# Substitutions in a nanobody against a polyketide cyclase

A leucine sat in a loop of the target, a polyketide cyclase, offering a greasy side chain between an aspartate and a proline. The rest of the site lay mostly on strands that mixed charged and nonpolar residues. All structures and binding outcomes described here were computed, not measured.

Target sequence: MTNDSAVALAVALRDAHFGLKALARDWAQSAPPGSVRSREALGPTWQYGDLPDRAAYLDGQALELAGGLTLTVRLAVDFAAGGTDLLAAVTVEDEEGNLAELLSTGPEEFPAGAAELADGIGRCLARLNELDLPAALR

Starting nanobody: QVQLVESGGGLVQAGGSLRLSCAASGSTSLIFYMGWYRQAPGKERELVAAISSTGRYTYYADSVKGRFTISRDNAKNTVYLQMNSLKPEDTAVYYCAAILVFADFQYWGQGTQVTVSS

Backbone model:
């Protein structure tokens, strides 16, 4: 039972990783020719920082666009004492560091290691796949 | 971009209290944690307290546990540090900081001076 929950979470994170890659590819393919210069994975990776008793799992994709813009889709899972937070977001940033948020799920709380977290990750991916990027960039 | 504005610093007698505030604006939906660092002259900056955006995780340095309380008001995107039983060794510039989801960036306020006299 505990092993089944761990496998479900691992599979959800794996599916999100490949889902983010597919999403970035589909966005690049739908863009005008020459408007996407590169794509790059931003994970998966772990980050720890200065705070004890937590670790963040991060995954994402970045598209370098013409005109010096960077489009980024990110999924973050913050495993912490007292609960786990889940967030997905899409941002665009210019060369001057000005950042606009195109989509954010906002942090959603889960009990650590719960099967609901795996389902939440799936919902984040579904929400990301609903974004109409050409309309959001207009 | 996230902008952080601190307030509430000042001069206080040992044993007294102060409440620091940090208001965040801009792209605040990406913030996982807000917290307070402090730096006394000639010393390294240290993390004092932090709170998650949902409020469920809190952290306190051992030197302030039981005396300081961090809290947040999400409607105002504001974090508070209630500092009680202040000691001269709490004298420092206190910086509000925001830790984004991806830990690639930290945003910092300008700092507010807290001076605790004997």
């Amino acid at each position: 039972m505990t092993n089944d929950s761990a496998v479900a979470l691992a599979v959800a994170l794996r599916d999100a990783h490949f889902g983010l890659k597919a999403l970035a590819r589909d966005w690049a393919q739908s863009a005008p020719p020459g408007s996407v210069r590169s794509r790059e994975a931003l994970g998966p990776t772990w980050q720890y920082g200065d705070l004890p008793d937590r670790a963040a799992y991060l995954d994402g994709q970045a598209l370098e666009l013409a005109g010096g813009l960077t489009l980024t889709v990110r999924l973050a899972v913050d495993f912490a004492a007292g609960g786990t937070d889940l967030l997905a977001a899409v941002t665009v940033e210019d060369e001057e560091g000005n950042l606009a948020e195109l989509l954010s799920t906002g942090p959603e709380e889960f009990p650590a290691g719960a099967a609901e977290l795996a389902d939440g990750i799936g919902r984040c991916l579904a929400r990301l796949n609903e974004l109409d990027l050409p309309a959001a960039l207009r | 971009q996230v902008q952080l504005v601190e307030s509430g610093g000042g001069l206080v007698q040992a044993g007294g209290s102060l409440r620091l505030s940090c208001a965040a604006s801009g792209s605040t939906s990406l913030i996982f944690y807000m917290g307070w660092y402090r730096q006394a002259p000639g010393k390294e900056r240290e993390l004092v307290a932090a709170i998650s955006s949902t409020g469920r995780y809190t952290y306190y340095a051992d030197s302030v546990k039981g005396r300081f309380t961090i809290s947040r008001d999400n409607a105002k995107n504001t974090v508070y540090l209630q500092m009680n039983s202040l000691k001269p060794e709490d004298t420092a510039v206190y910086y509000c900081a925001a830790i984004l989801v991806f830990a690639d960036f930290q945003y910092w306020g300008q700092g507010t001076q807290v001076t605790v006299s004997s």

Numbering is sequential along each chain and follows no antibody scheme. In the starting model, the binder's Tyr33 (CDR1) and Ala50, Tyr57 and Tyr59 (CDR2) gathered around that leucine, target Leu51, while CDR3 lay against the strands. Each trial made substitutions in the running best.

## Trial 1: S53E/R56K/F102L

After S53E/R56K/F102L, the predicted affinity was lower. In CDR2, Lys56 still touched target Glu109 but lost arginine's salt bridge to it and hydrogen bond to the target's Gly82 backbone. Packing of binder Glu53 on target Pro107 and a backbone hydrogen bond from binder Leu102 to target Arg74 apparently did not compensate.

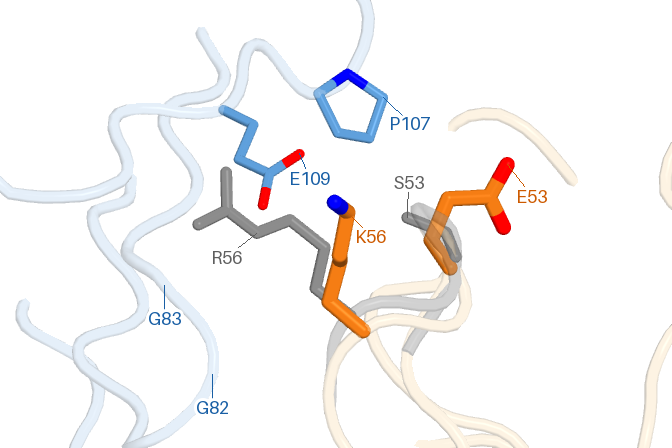
R56K and S53E near target Gly82, Pro107 and Glu109, with old side chains gray, new ones orange and target residues blue. Only one of the repeated predictions is pictured each time, with dashes for its possible hydrogen bonds; the discussion ignores those that don't recur across predictions.

## Trial 2: Q106R

With Q106R, predicted binding held about steady. This CDR3 position went from no lasting contact to a salt bridge with target Asp50. Exposed ion pairs often barely repay the cost of shedding water, a possible explanation here. The substitution was not kept.

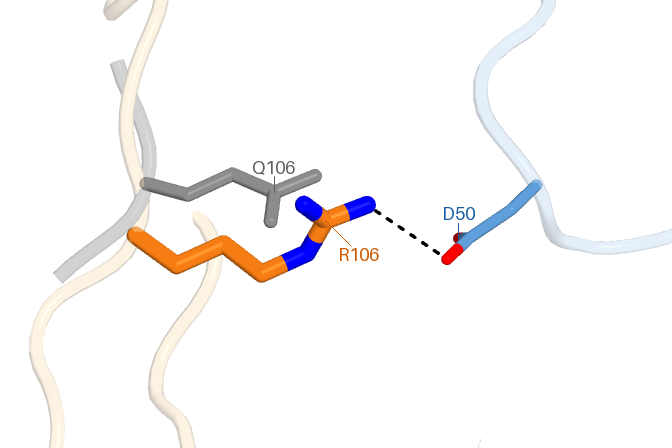
Q106R beside target Asp50.

## Trial 3: L30A/Y33F/A103P

When L30A/Y33F/A103P was introduced, the modelled complex was far weaker. Without a hydroxyl, binder Phe33 still rested on target Leu51 and Arg54 but lost the hydrogen bonds to Arg54 and Asp78. Binder Pro103 also gave up packing on target Gln47, and position 30 stayed marginal, so the hydroxyl was only one suspect.

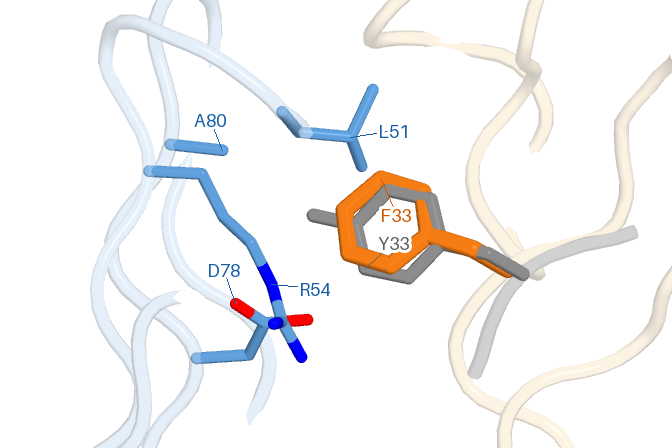
Y33F among target Leu51, Arg54 and Asp78.

## Trial 4: A50H

The predicted interaction between the target and the A50H variant suffered badly. Histidine kept alanine's contact with target Leu51 and added target Asp50, while binder Phe32 left target Pro107. The larger ring may have crowded the loop: an extra contact need not mean a better fit.

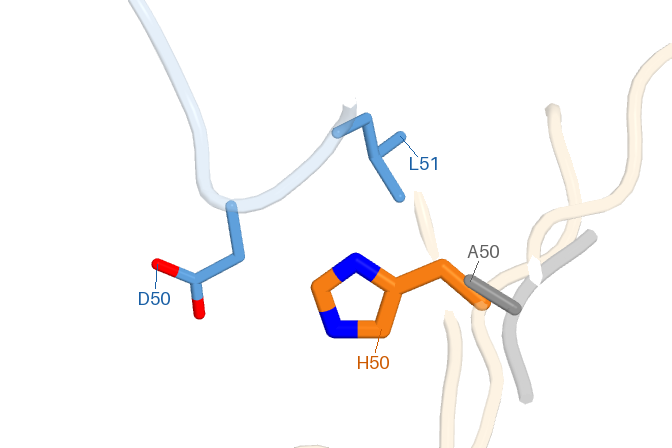
A50H against target Asp50 and Leu51.

## Trial 5: Y33L/S53P

Comparing Y33L/S53P with the running best, the predicted advantage went to the running best. Binder Leu33 preserved packing on target Leu51 and Arg54 but, like phenylalanine, could not hydrogen-bond. Binder Pro53 settled against target Pro107, while binder Tyr57 lost its bond to the target's Pro52 backbone.

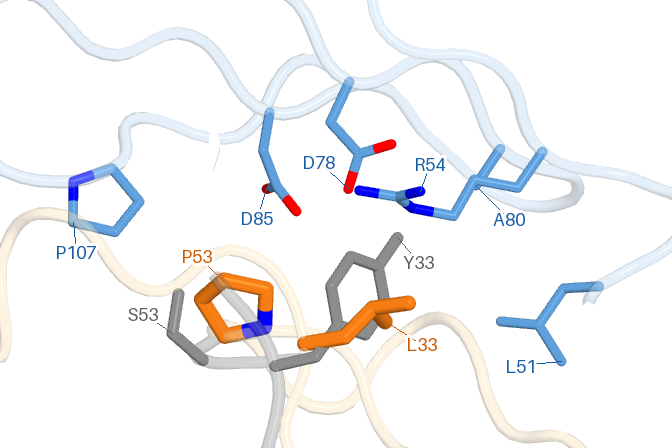
Y33L and S53P with target Leu51, Arg54, Asp78 and Pro107.

## Trial 6: S29K/F32K/A103H

The binder with S29K/F32K/A103H was a weaker predicted hit than the running best. In CDR1, Lys32 traded packing on target Ala76, Leu87 and Pro107 for a salt bridge to Asp85, plausibly a poor exchange beside nonpolar surface. Binder Lys29 lost serine's hydrogen bond to target Glu101, and binder His103 only grazed target Gln47.

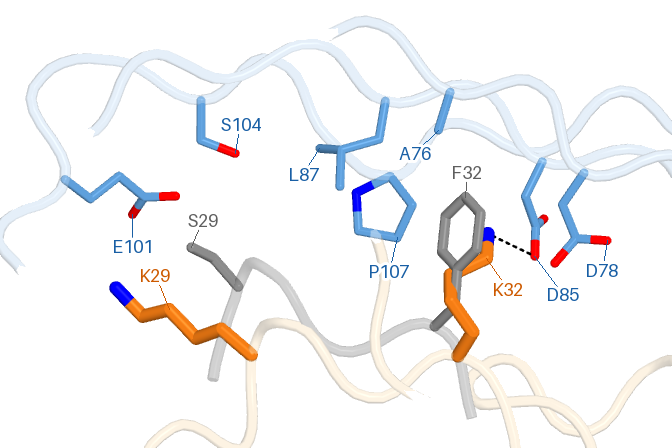
F32K and S29K near target Asp78, Asp85, Leu87 and Glu101.

## Trial 7: F32Y/S53L/R56K

After F32Y/S53L/R56K, the computed affinity was lower. Binder Tyr32 hydrogen-bonded to target Asp85 but left Ala76 and Leu87, again swapping nonpolar contact for polar. Binder Leu53 leaned on target Pro107. Binder Lys56 retained the salt bridge to target Glu109 this time, though not the bond to Gly82.

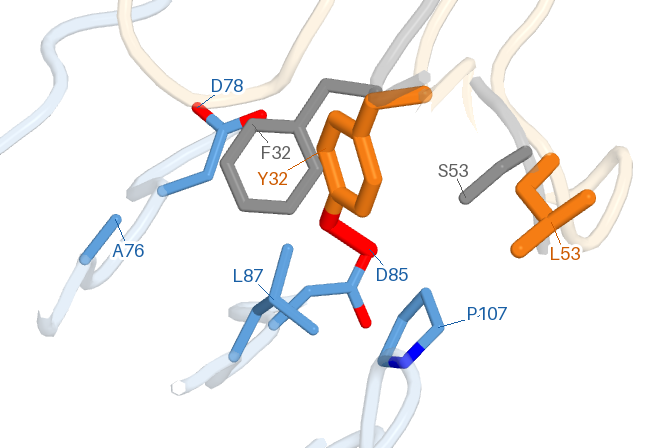
F32Y and S53L with target Ala76, Asp85, Leu87 and Pro107.

## Trial 8: T54G/Y59F/A103W

With T54G/Y59F/A103W, predicted binding improved, and all three were carried forward. Both CDR2 substitutions shed contact: Gly54 scarcely reached target Glu109, and Phe59 kept target Pro52 but left Leu51. In CDR3, Trp103 offered target Gln47 a broad ring in place of a methyl group, a plausible source of the gain that this trial did not isolate.

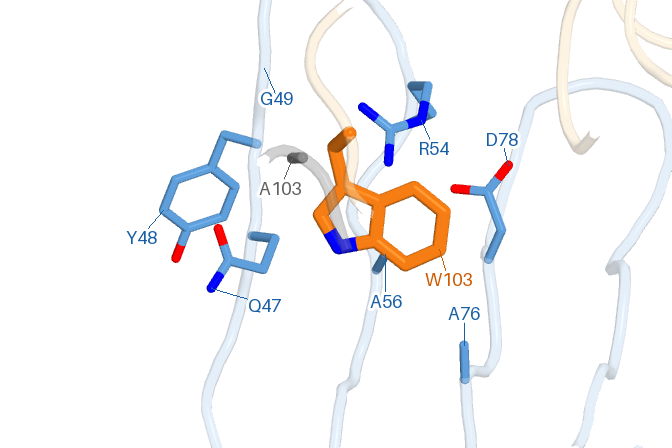
A103W near target Gln47, Gly49 and Arg54.

## Trial 9: Y33F/F59L/F102Y

When Y33F/F59L/F102Y was introduced, the predicted complex was far weaker. The substitutions removed the binder's Tyr33 hydroxyl, shrank its contact residue for target Pro52 and added a hydroxyl to the ring beside target Leu58 and Arg74. The variant could not be placed reliably, so no new contacts could explain the result.

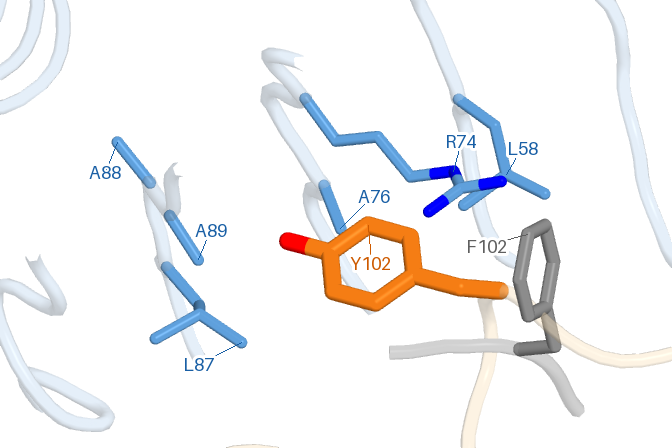
F102Y with target Leu58, Arg74 and Leu87.

## Trial 10: S27A/S53P

The modelled interaction with the S27A/S53P variant suffered. Binder position 27 only brushed target Glu101 either way, and binder Pro53 added target Asp85 to its Pro107 contact. The binder's framework Tyr37 lost its hydrogen bond to target Asp50, but packing grew elsewhere, leaving the cause unclear.

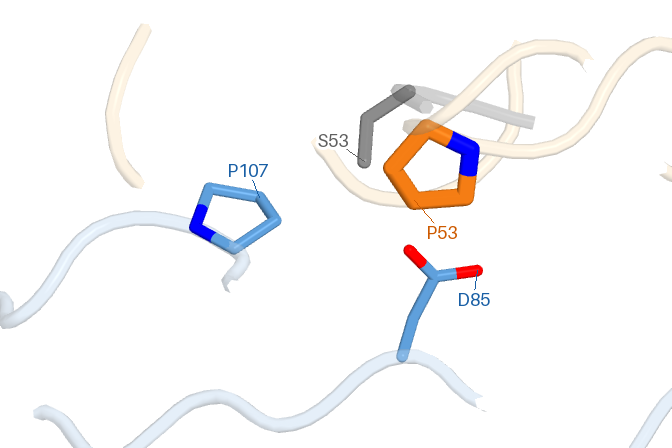
S53P beside target Asp85 and Pro107.

## Trial 11: F32G/I99V/F102Y

Against F32G/I99V/F102Y, the running best held a large predicted advantage. Glycine removed the ring that had covered target Ala76, Asp78, Leu87 and Pro107. Neighbouring binder Tyr33 lost its hydrogen bonds, suggesting that Phe32 had helped position it. However, binder Val99 also left target Leu51, and binder Tyr102 left target Leu58.

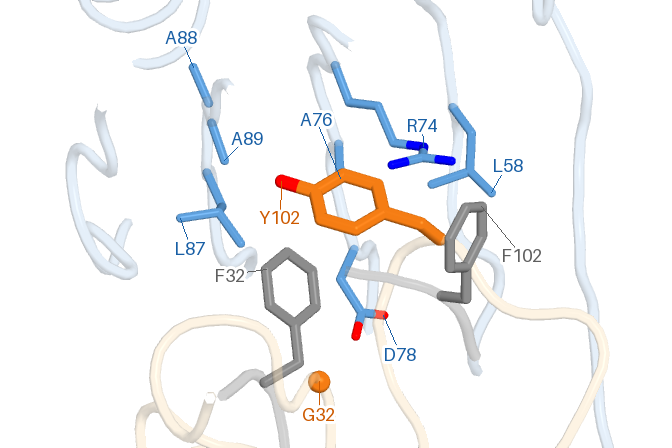
F102Y and F32G with target Leu58, Arg74, Asp78 and Leu87.

## Trial 12: Y33G/F59M

The binder with Y33G/F59M was a far weaker predicted hit. Gly33 gave up tyrosine's hold on target Leu51, Arg54 and Asp78, and binder Met59 hardly reached target Pro52. The nanobody shifted, and new CDR2 hydrogen bonds to target Asp85 and Glu109 evidently fell short.

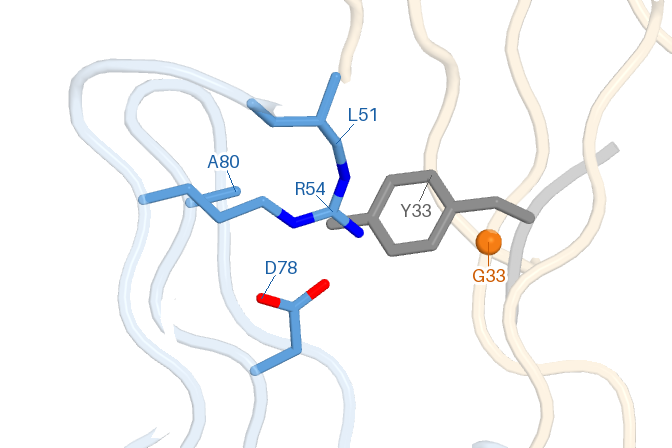
Y33G among target Leu51, Arg54 and Asp78.

## Trial 13: F105K/Q106R

After F105K/Q106R, the predicted affinity was higher, and both were kept. Neither CDR3 position had made a stable contact; now Lys105 skimmed target Gly97 and Arg106 formed a salt bridge with target Asp50. Since Q106R alone had tied earlier, the gain may have depended on F105K, the pairing or the changed background.

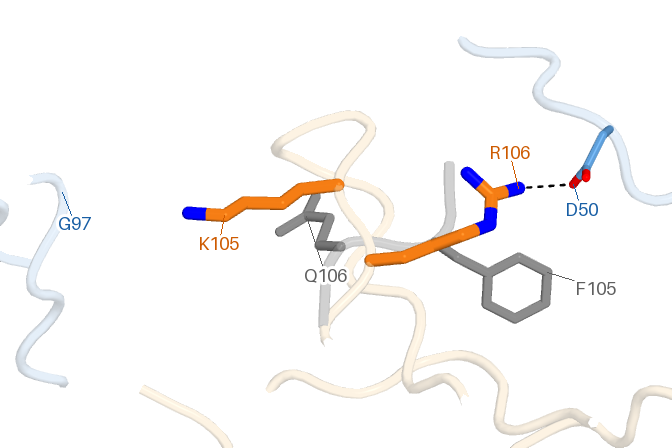
F105K and Q106R near target Asp50 and Gly97, with the old binder laid onto the new pose.

## Trial 14: S29A/G54T

With S29A/G54T, predicted binding weakened. Binder Ser29 had hydrogen-bonded to target Glu101 and Ser104, whereas alanine made only glancing contacts. Restoring binder Thr54 recovered packing on target Glu109. The lost bonds were a plausible cause, although threonine could also have contributed.

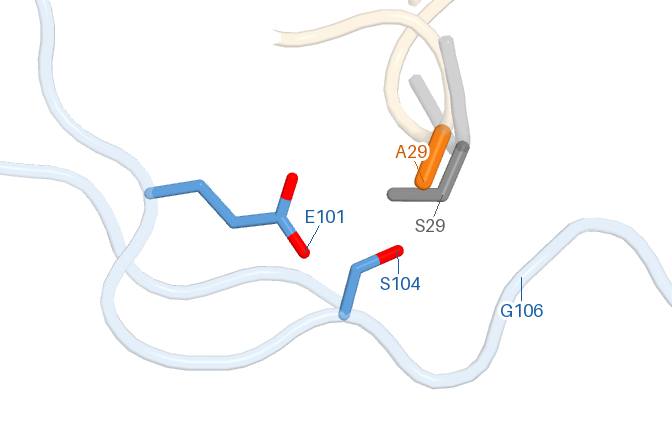
S29A near target Glu101 and Ser104.

## Trial 15: L100N

When L100N was introduced, the modelled complex was tighter, and this variant became the running best. Neither side chain steadily touched the target, so the effect was probably indirect, perhaps through the shape of CDR3. Binder Tyr57 gained packing on target Leu51 and Arg54, and binder Trp103 on target Gln47, although binder Ser29 released target Ser104.

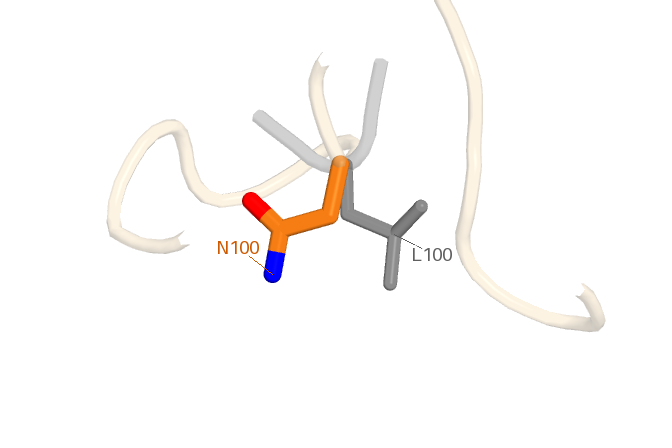
L100N, with no target residue close enough to draw.

## Trial 16: W103A

The predicted interaction with the W103A variant suffered greatly. Binder Trp103 had spread across target Gln47, Gly49, Leu51 and Arg54, and alanine held none of them. This lone reversal isolated the tryptophan's importance in this design, most likely as a flat surface spanning strand and loop.

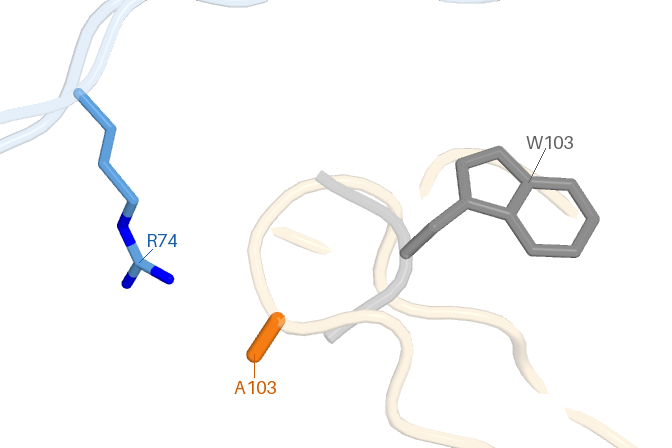
W103A with target Arg74, the old binder laid onto the new pose.

## Trial 17: Y57T/V101L/K105Y

Between Y57T/V101L/K105Y and the running best, the predictions strongly favored the running best. Binder Thr57 bonded to the target's Gly82 backbone but abandoned Leu51, Pro52 and Arg54. Binder Tyr105 lost a salt bridge that lysine had by then formed with target Glu93, and binder position 101 remained peripheral. Either loss could have mattered.

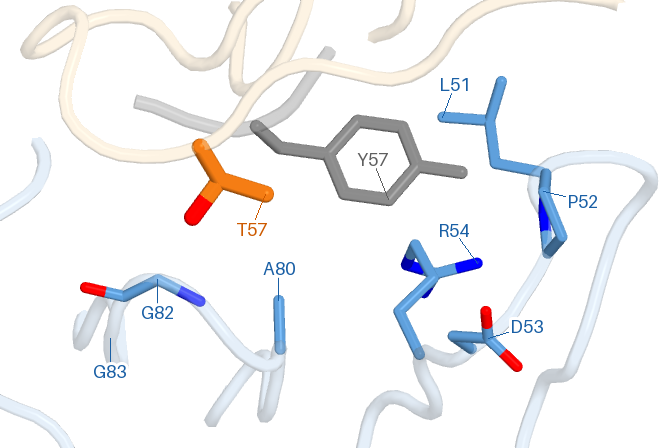
Y57T with target Leu51, Pro52, Arg54 and Gly82.

## Trial 18: D104K/K105R

The binder with D104K/K105R was a far weaker predicted hit. Binder Asp104 had formed a salt bridge with target Arg74, and lysine put a like charge there instead. Binder Arg105 preserved the bridge to target Glu93, making the charge reversal the likelier cause.

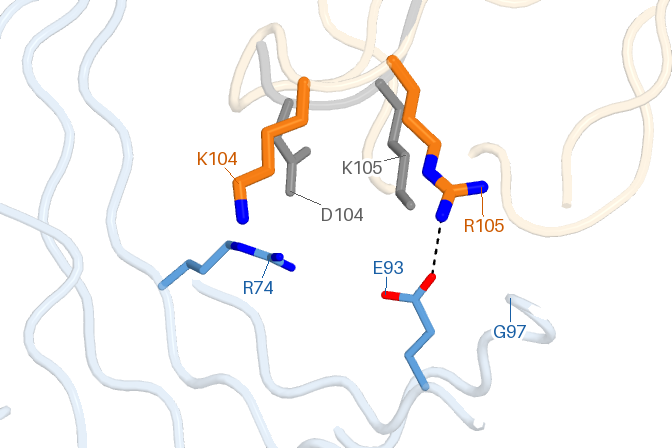
K105R and D104K near target Arg74 and Glu93.

## The resulting design

The overall best came from trial 15. It carried T54G/Y59F/L100N/A103W/F105K/Q106R and was predicted to bind far better than the start, with a confidently modelled interface.

Final nanobody: QVQLVESGGGLVQAGGSLRLSCAASGSTSLIFYMGWYRQAPGKERELVAAISSGGRYTFYADSVKGRFTISRDNAKNTVYLQMNSLKPEDTAVYYCAAINVFWDKRYWGQGTQVTVSS

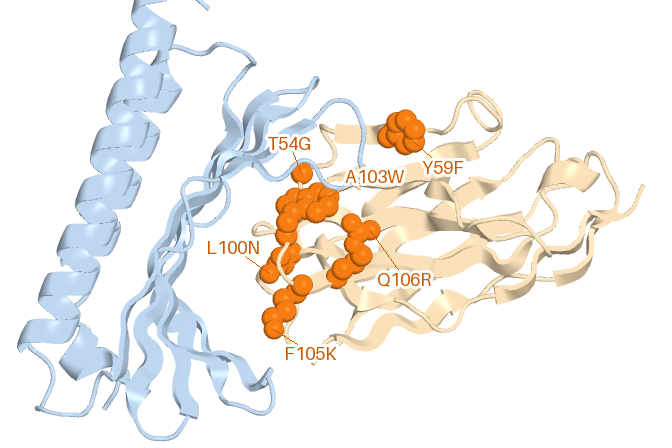
The whole final complex, target pale blue and binder pale orange, with side chains that differ from the start as orange spheres.

## What the predictions favored

The predictions favored aromatic side chains around target Leu51 and Arg54: binder Trp103, Tyr57 and Tyr33, whose hydroxyl could bond to target Arg54 and Asp78. Every variant lacking Tyr33 fared worse, though each carried other substitutions too. On the strands, the favored design kept binder Phe32 and Phe102 for packing and Ser29 for a hydrogen bond to target Glu101.

Around this core it matched charges, pairing binder Arg56, Asp104, Lys105 and Arg106 with target Glu109, Arg74, Glu93 and Asp50, respectively. Asparagine was preferred to leucine at binder position 100 despite making no steady contact. The predictions argued against bulk at binder position 50, shrinking the central aromatics, placing positive charge beside target Arg74, and giving up established packing for a new polar bond.